The target was the Tat pathway signal sequence domain protein from Rothia, possibly a single domain of it.

Target sequence: MTELGTSRRRFLRAAAVGIPAAGALAVGSTLTAPAANAAQASSTPSNQNQNPEAQGAATNAQYLSEKAKNFHILLDMYKQAGDAVDATQLTQEAQRIRGAADESNSPFPSRPVSWAGVQLERDRMQLAAKINYAAMRAEELADERTRAGGGVPQGRDAVRQAAQRRVIYRVLSSASRDTDALVTKLENLAKGR

Starting nanobody binder, numbered sequentially: QVQLVESGGGLVQAGDSLRLSCAASGRTDSIEAMGWFRQAPGKERERVASILWDGSITDYADSVKGRFTISRDNAKRTLYLQMNTLKPEDTAVYYCAAFGDFKFKYWGQGTQVTVSS

The predicted pose of the binder on its target:
Amino acid sequence: MTELGTSRRRFLRAAAVGIPAAGALAVGSTLTAPAANAAQASSTPSNQNQNPEAQGAATNAQYLSEKAKNFHILLDMYKQAGDAVDATQLTQEAQRIRGAADESNSPFPSRPVSWAGVQLERDRMQLAAKINYAAMRAEELADERTRAGGGVPQGRDAVRQAAQRRVIYRVLSSASRDTDALVTKLENLAKGR
Amino acid sequence: QVQLVESGGGLVQAGDSLRLSCAASGRTDSIEAMGWFRQAPGKERERVASILWDGSITDYADSVKGRFTISRDNAKRTLYLQMNTLKPEDTAVYYCAAFGDFKFKYWGQGTQVTVSS
Repeated sequence: MTELGTSRRRFLRAAAVGIPAAGALAVGSTLTAPAANAAQASSTPSNQNQNPEAQGAATNAQYLSEKAKNFHILLDMYKQAGDAVDATQLTQEAQRIRGAADESNSPFPSRPVSWAGVQLERDRMQLAAKINYAAMRAEELADERTRAGGGVPQGRDAVRQAAQRRVIYRVLSSASRDTDALVTKLENLAKGR
Repeated sequence: QVQLVESGGGLVQAGDSLRLSCAASGRTDSIEAMGWFRQAPGKERERVASILWDGSITDYADSVKGRFTISRDNAKRTLYLQMNTLKPEDTAVYYCAAFGDFKFKYWGQGTQVTVSS
């Protein structure tokens, strides 16, 4: 899969030491090339290109915005399919949701360098858990339909499946809103707000 | 490193009510959802109710819907299951579970609920 699914504990432990001893971190793109203009340029220092945190947040915002678009497509497909679907369709839906969950398990591509950035990584982890919960529920539903013979459900089975799909949809909708909100928070961090 | 301890099980009559509690301790900041599961003799464990950590979504097995209520008290780090109108079919060992690291990872020891007719 993508980058090792490093546990948030290991990631946070390295940051929590508070002594990023490794100085191995890229200190962003602090540029000093036009030294002659340093005094002049310093009059408006809120440029995100000179702030490593803002640069990293912009990178993370762009990354998550792309995932948010894909997640909206997934949500639309889930809603458009309707409730009375067979096990093959439920399995495909569960696989798509699991894919989104697996993507959400990865840390942001740019490591946080501030408390604000660390909190947004914690927000990402909570979002990932919500998507993983939806994936588990979708997998359970697909398995139940398969054990029931795999065909389109009828009668009480159709009512039960519709109710379970509605719960899954509600969790996915909540996760979609959380993803959009996190993009906004990252964009704000990138702008120094 | 979450520890879950259930309490509140016992022997009751059909039609009675019972309230289960689950005390959570340890690194509870990482819990994203919690649930109650039950296992009757000779049957597979089944999810009875679940709740997201923010309280926004609860869900119930069809067999208990309208009779059971899951809730959480974040200040006390406690999960509850209020069981009303108990039936003999509700007899089982009830487990509290917490969702972390992308699955229901943490489990309590279980508490026995027996409903006599």

Every structure and outcome described here was computed rather than measured.

## Round 1

The binder's CDR3 received two mutations, F to G at position 99 and F to L at position 102. F99 had packed against target N132, Y133 and M136, and F102 against N105 and N132. The pair was predicted to be harmful. No reliable pose emerged, perhaps because removing both rings left too little hydrophobic surface.

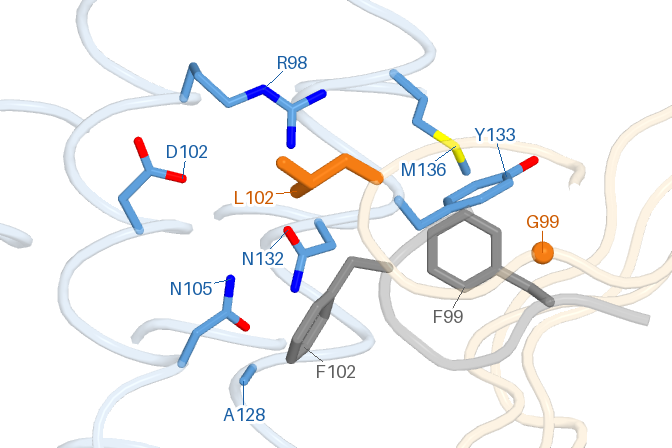
Mutations at binder positions 99 and 102 near target N105, N132, Y133 and M136, with old side chains gray, new ones orange and target residues blue. These views use one predicted model apiece and draw its polar contacts as dashes; some don't hold up in repeat predictions, and the text doesn't count them.

## Round 2

The starting design took L to A at position 52 (CDR2) and F to Y at position 102. L52 had rested on target K130 and Y133, and F102 on N105 and N132. These mutations were predicted to be harmful, and the binder could not be placed confidently. Alanine may have left a cavity, or the added hydroxyl may have fitted poorly.

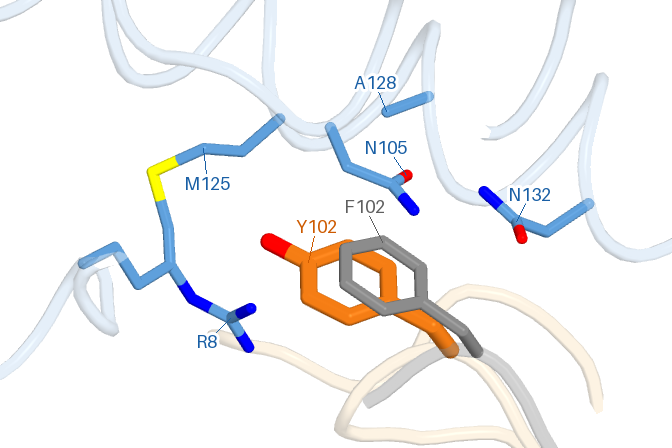
Y102, overlaid on the parent's pose, near target N105, A128 and N132.

## Round 3

E to R at position 32 (CDR1) accompanied D to L at position 54 (CDR2). E32 had touched target A129, while D54 formed a salt bridge with target K130. The combination was predicted to be harmful, leaving the pose uncertain. Leucine cannot pair with lysine, and arginine might repel it.

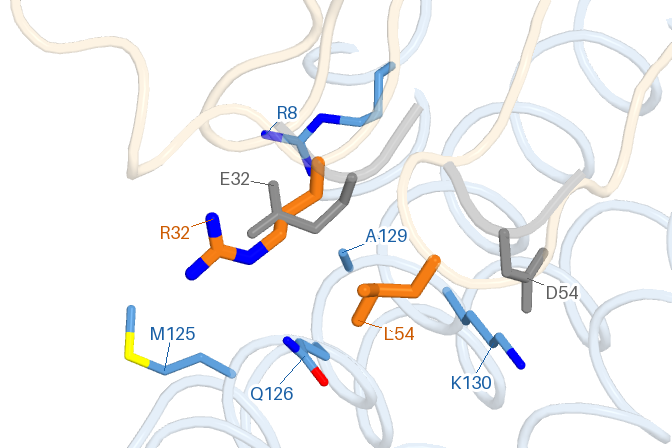
Binder R32 and L54 near target A129 and K130.

## Round 4

D to S at position 54 and F to V at position 99 altered the partners of target K130 and of target N132, Y133 and M136, respectively. The result was predicted to be harmful. No dependable pose formed; serine lacks the charge for a salt bridge, and valine probably had too little reach.

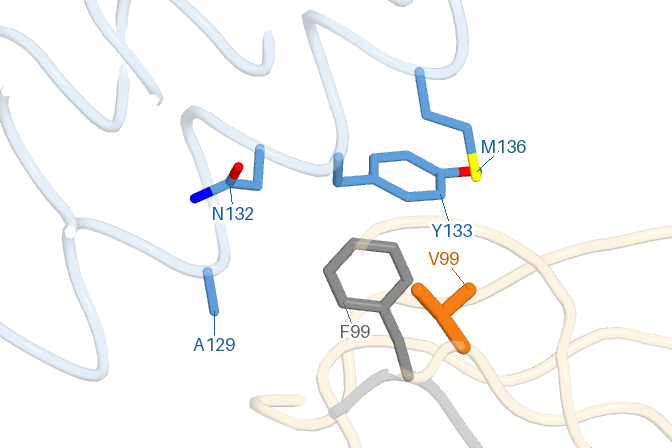
Binder V99 near target N132, Y133 and M136.

## Round 5

CDR2 took S to W at position 50 and D to Q at position 59. S50 had hydrogen-bonded to target Y133, while D59 paired with target R137 and touched V167. Predicted to be harmful, the variant had no convincing pose. Tryptophan may have crowded Y133, and glutamine gave up the charge complementing R137.

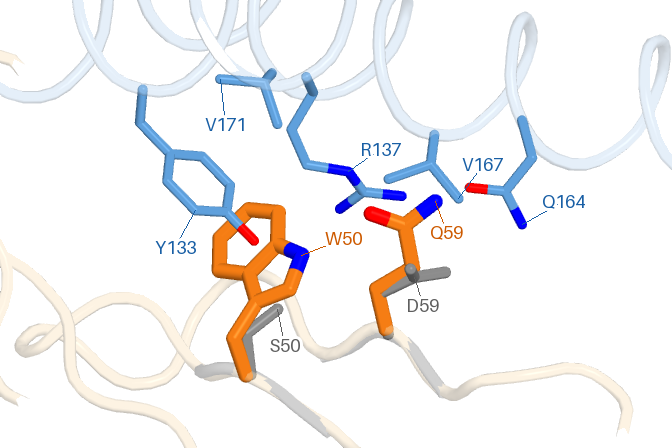
W50 and Q59, overlaid on the parent's pose, near target Y133, R137 and V167.

## Round 6

D to S at position 29 (CDR1) came with W to S at position 53 (CDR2). D29 had no stable target contact, and W53 lay against target Q126. This pair was predicted to be helpful and became the parent. Neither serine held a contact, but the pose shifted and binder E32 gained packing on target K130. Shedding the bulky ring may have let the binder settle differently.

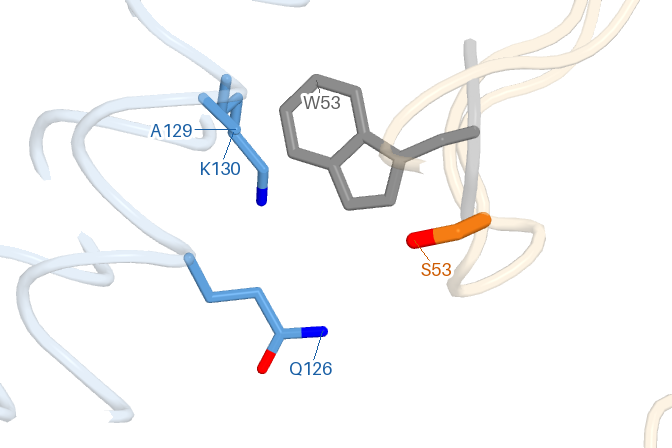
Binder S53 near target Q126, A129 and K130.

## Round 7

The CDR3 mutations were F to M at position 99 and F to W at position 104. Both phenylalanines had contacted target Y133 and M136, with F99 also reaching N132. Together they were predicted to be helpful and were carried forward.

M99 packed on Y133 and M136, and W104 on M136. In a shifted pose, binder S56 and the T58 backbone hydrogen-bonded to target K130 and R170, respectively, while binder D54 approached the like-charged target D178. Binder E32, A33 and R47 lost contacts with target K130, Y133 and E140, respectively. The new hydrogen bonds may have outweighed these losses.

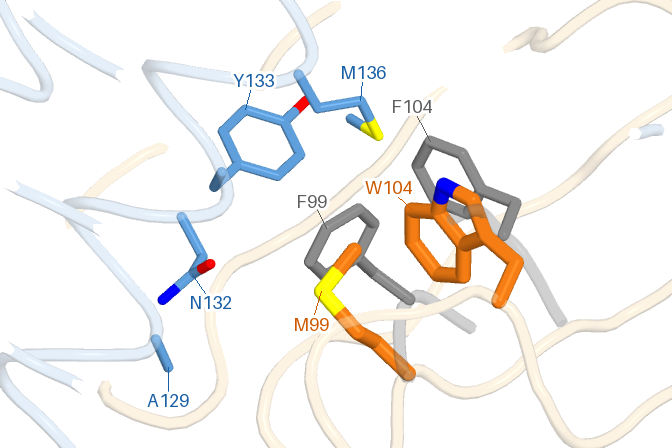
Binder M99 and W104 near target Y133 and M136.

## Round 8

This round combined D to Q at position 54, D to L at position 59 and F to P at position 102. D54 had paired with target K130, D59 had engaged Y133, R137 and V167, and F102 had covered N105, A128, A129 and N132. The set was predicted to be very harmful. No credible pose remained, plausibly because two salt bridges and an aromatic contact were removed at once.

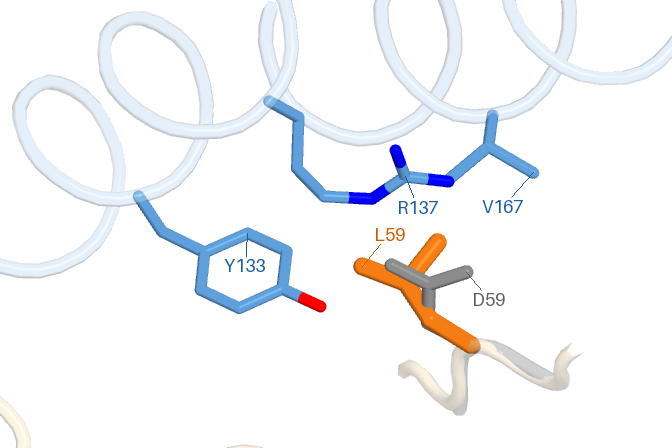
L59, overlaid on the parent's pose, near target Y133, R137 and V167.

## Round 9

Three starting residues returned: S to D at position 29, S to W at position 53 and M to F at position 99. Only M99 had held target contacts, with Y133 and M136. The reversal was predicted to be strongly harmful. F99 kept both contacts and binder A33 regained Y133, but the pose moved, separating binder S56 from target K130 and binder D59 from Y133. The contacts did not reveal which mutation was responsible.

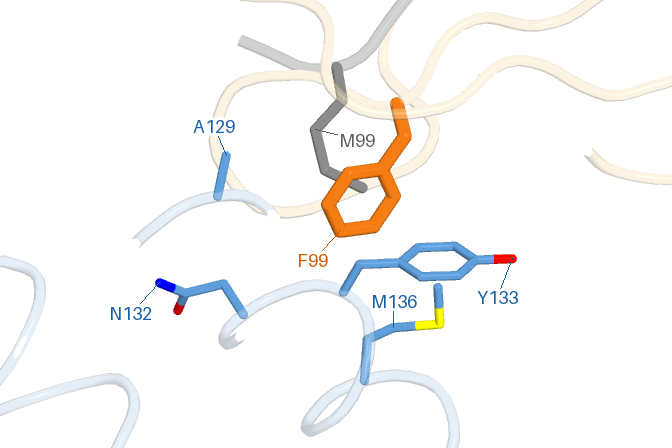
Binder F99 near target Y133 and M136.

## Round 10

CDR2 received I to D at position 57, T to D at position 58 and D to I at position 59. I57 had packed on target R170 and V171, the T58 backbone had bonded to R170, and D59 had engaged Y133, R137 and V167. These changes were predicted to be severely harmful, with no trustworthy pose. They probably mismatched the surface, putting charge beside V171 and a hydrophobic group beside R137.

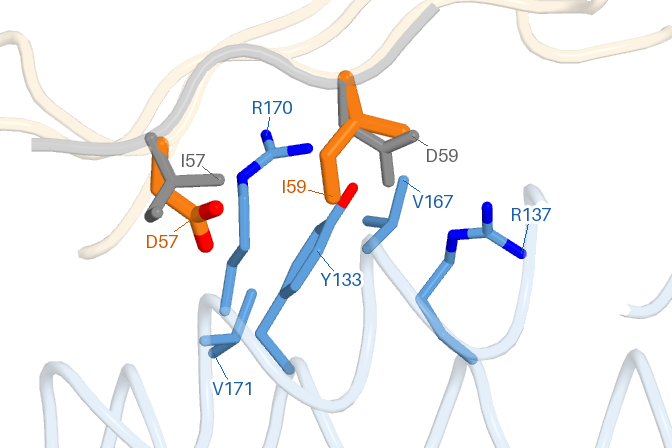
D57 and I59, overlaid on the parent's pose, near target R137, R170 and V171.

## Round 11

S to D at position 50 was paired with S to D at position 53. S50 had hydrogen-bonded to target Y133, whereas S53 had no lasting contact. The pair was predicted to be very harmful. D50 kept the bond and packed on Y133, and D53 grazed target Q126, but binder D59 lost its hold on Y133. Partly burying a charge at position 50 may have been costly.

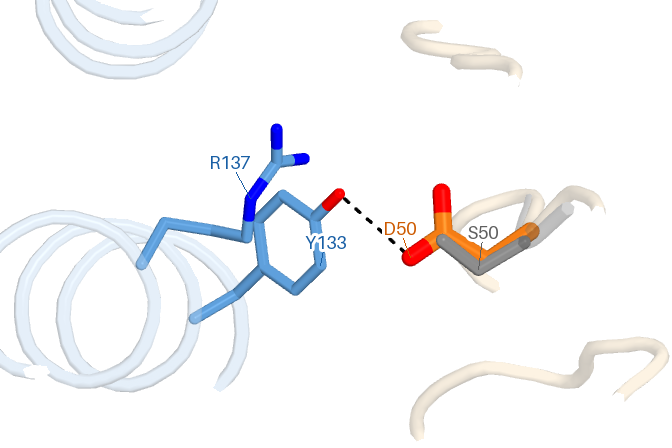
Binder D50 near target Y133 and R137.

## Round 12

L to Y at position 52 came with S to N at position 56, both in CDR2. L52 had packed against target K130 and Y133, and S56 had hydrogen-bonded to K130. The variant, predicted to be highly harmful, yielded no reliable pose. The larger side chains may not have fitted around K130.

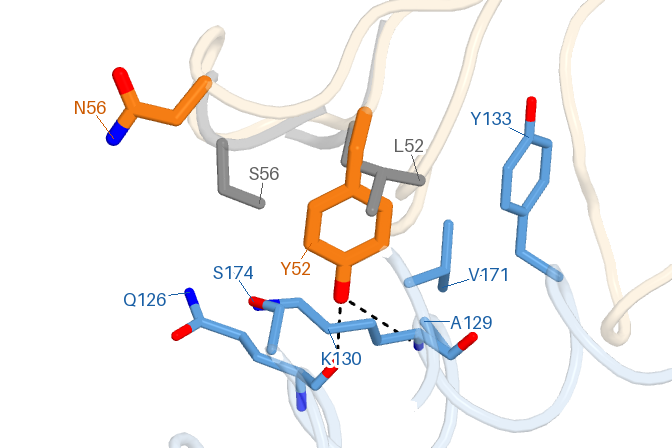
Binder Y52 and N56 near target K130, Y133 and V171.

## Round 13

CDR3 took M to F at position 99, G to R at position 100 and D to N at position 101. M99 had touched target Y133 and M136; the other two had no steady contacts. The trio was predicted to be very helpful and became the parent.

F99 covered target N132, Y133 and M136, while R100 and N101 held no contacts. Binder E32 gained a hydrogen bond to N132, and binder A33 and L52 gained packing on Y133 and V171, respectively. The hydrogen bonds from binder S56 and T58 disappeared, as did D59's packing on Y133. Since F99 also featured in round 9, its value probably depended on context, perhaps a loop reshaped by its new neighbors.

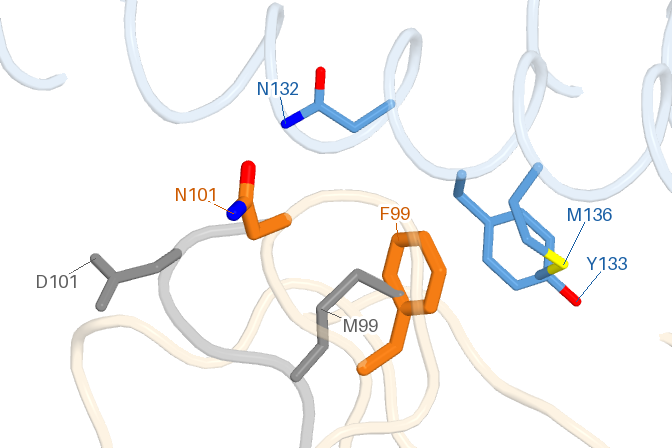
Binder F99 and N101 near target N132, Y133 and M136.

## Round 14

I to Y at position 57 and D to L at position 59 replaced residues contacting target R170 and V171, and target R137 and V167, respectively. The pair was predicted to be strongly harmful, and no clear pose resulted. Leucine could not supply the R137 salt bridge, and tyrosine may have been too bulky.

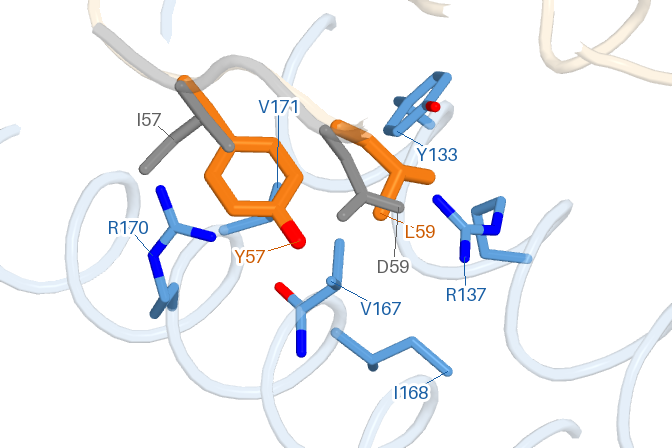
Y57 and L59, overlaid on the parent's pose, near target R137, R170 and V171.

## Round 15

E to M at position 32 joined D to Y at position 59. E32 had touched target A129 and hydrogen-bonded to N132, while D59 engaged R137 and V167. This too was predicted to be very harmful. The pose was unresolved, possibly because both polar anchors were lost.

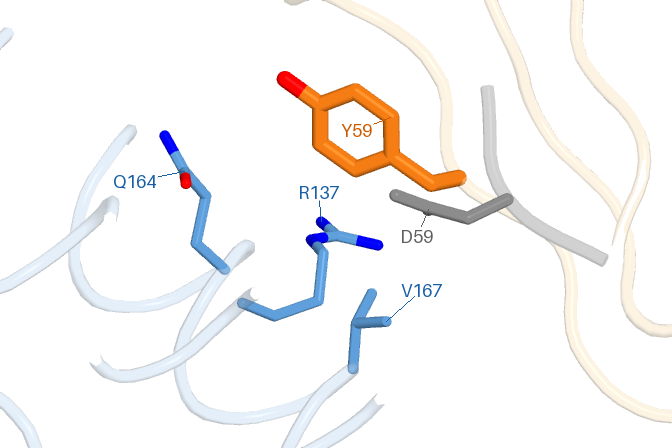
Binder Y59 near target R137, Q164 and V167.

## Round 16

D to N at position 54 accompanied I to R at position 57. D54 had paired with target K130 near D178, and I57 had packed on target R170 and V171. The mutations were predicted to be severely harmful. The binder adopted a different pose, with N54 hydrogen-bonding to target Q80 and R57 forming a salt bridge with target D76. Added positive charge probably suited the original, basic site poorly.

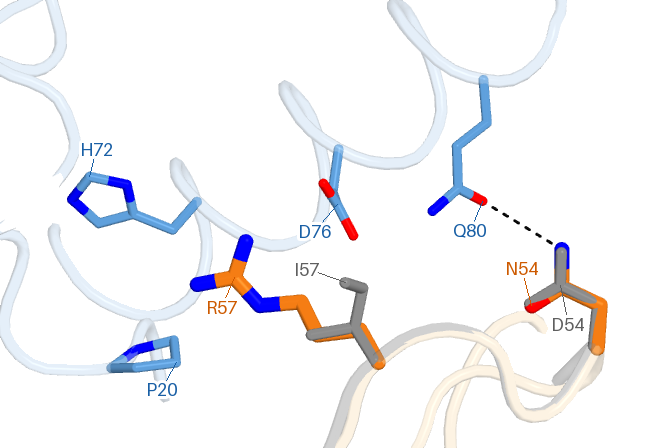
N54 and R57 near target D76 and Q80, with the parent overlaid on the new pose.

## Final design

The best design came from round 13. It differed from the start by S29, S53, R100, N101 and W104, and was predicted to be far better, with a confident interface.

Final sequence: QVQLVESGGGLVQAGDSLRLSCAASGRTSSIEAMGWFRQAPGKERERVASILSDGSITDYADSVKGRFTISRDNAKRTLYLQMNTLKPEDTAVYYCAAFRNFKWKYWGQGTQVTVSS

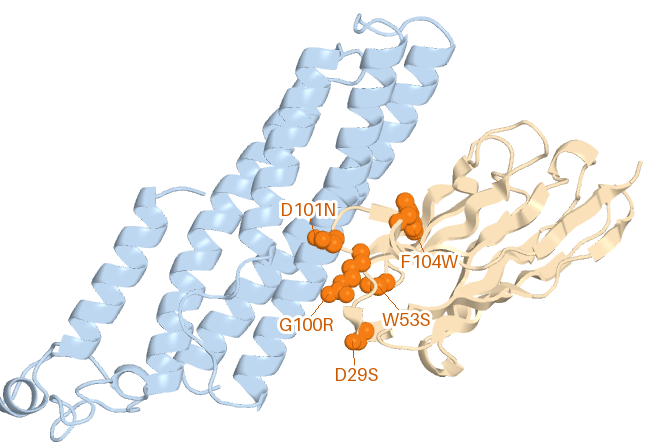
The final complex, with the target pale blue, the binder pale orange and side chains differing from the start as orange spheres.

Mutations were always tested in combination, so individual preferences remain inferences. The predictions favored hydrophobic cover of the target's helical N132, Y133 and M136 patch by binder F99 and W104, with F102 extending to target R98, A101 and A135. They also favored aspartates at binder positions 54 and 59, opposite target K130 and R137, and medium aliphatic residues at 52 and 57, against target V171. Binder S50 and E32 supplied hydrogen bonds to target Y133 and N132, and the best design kept a small, neutral residue at 53.

The predictions disfavored combinations that removed either aspartate, replaced L52, I57 or F102, shrank position 99 to glycine or valine, or put bulk or charge at position 50.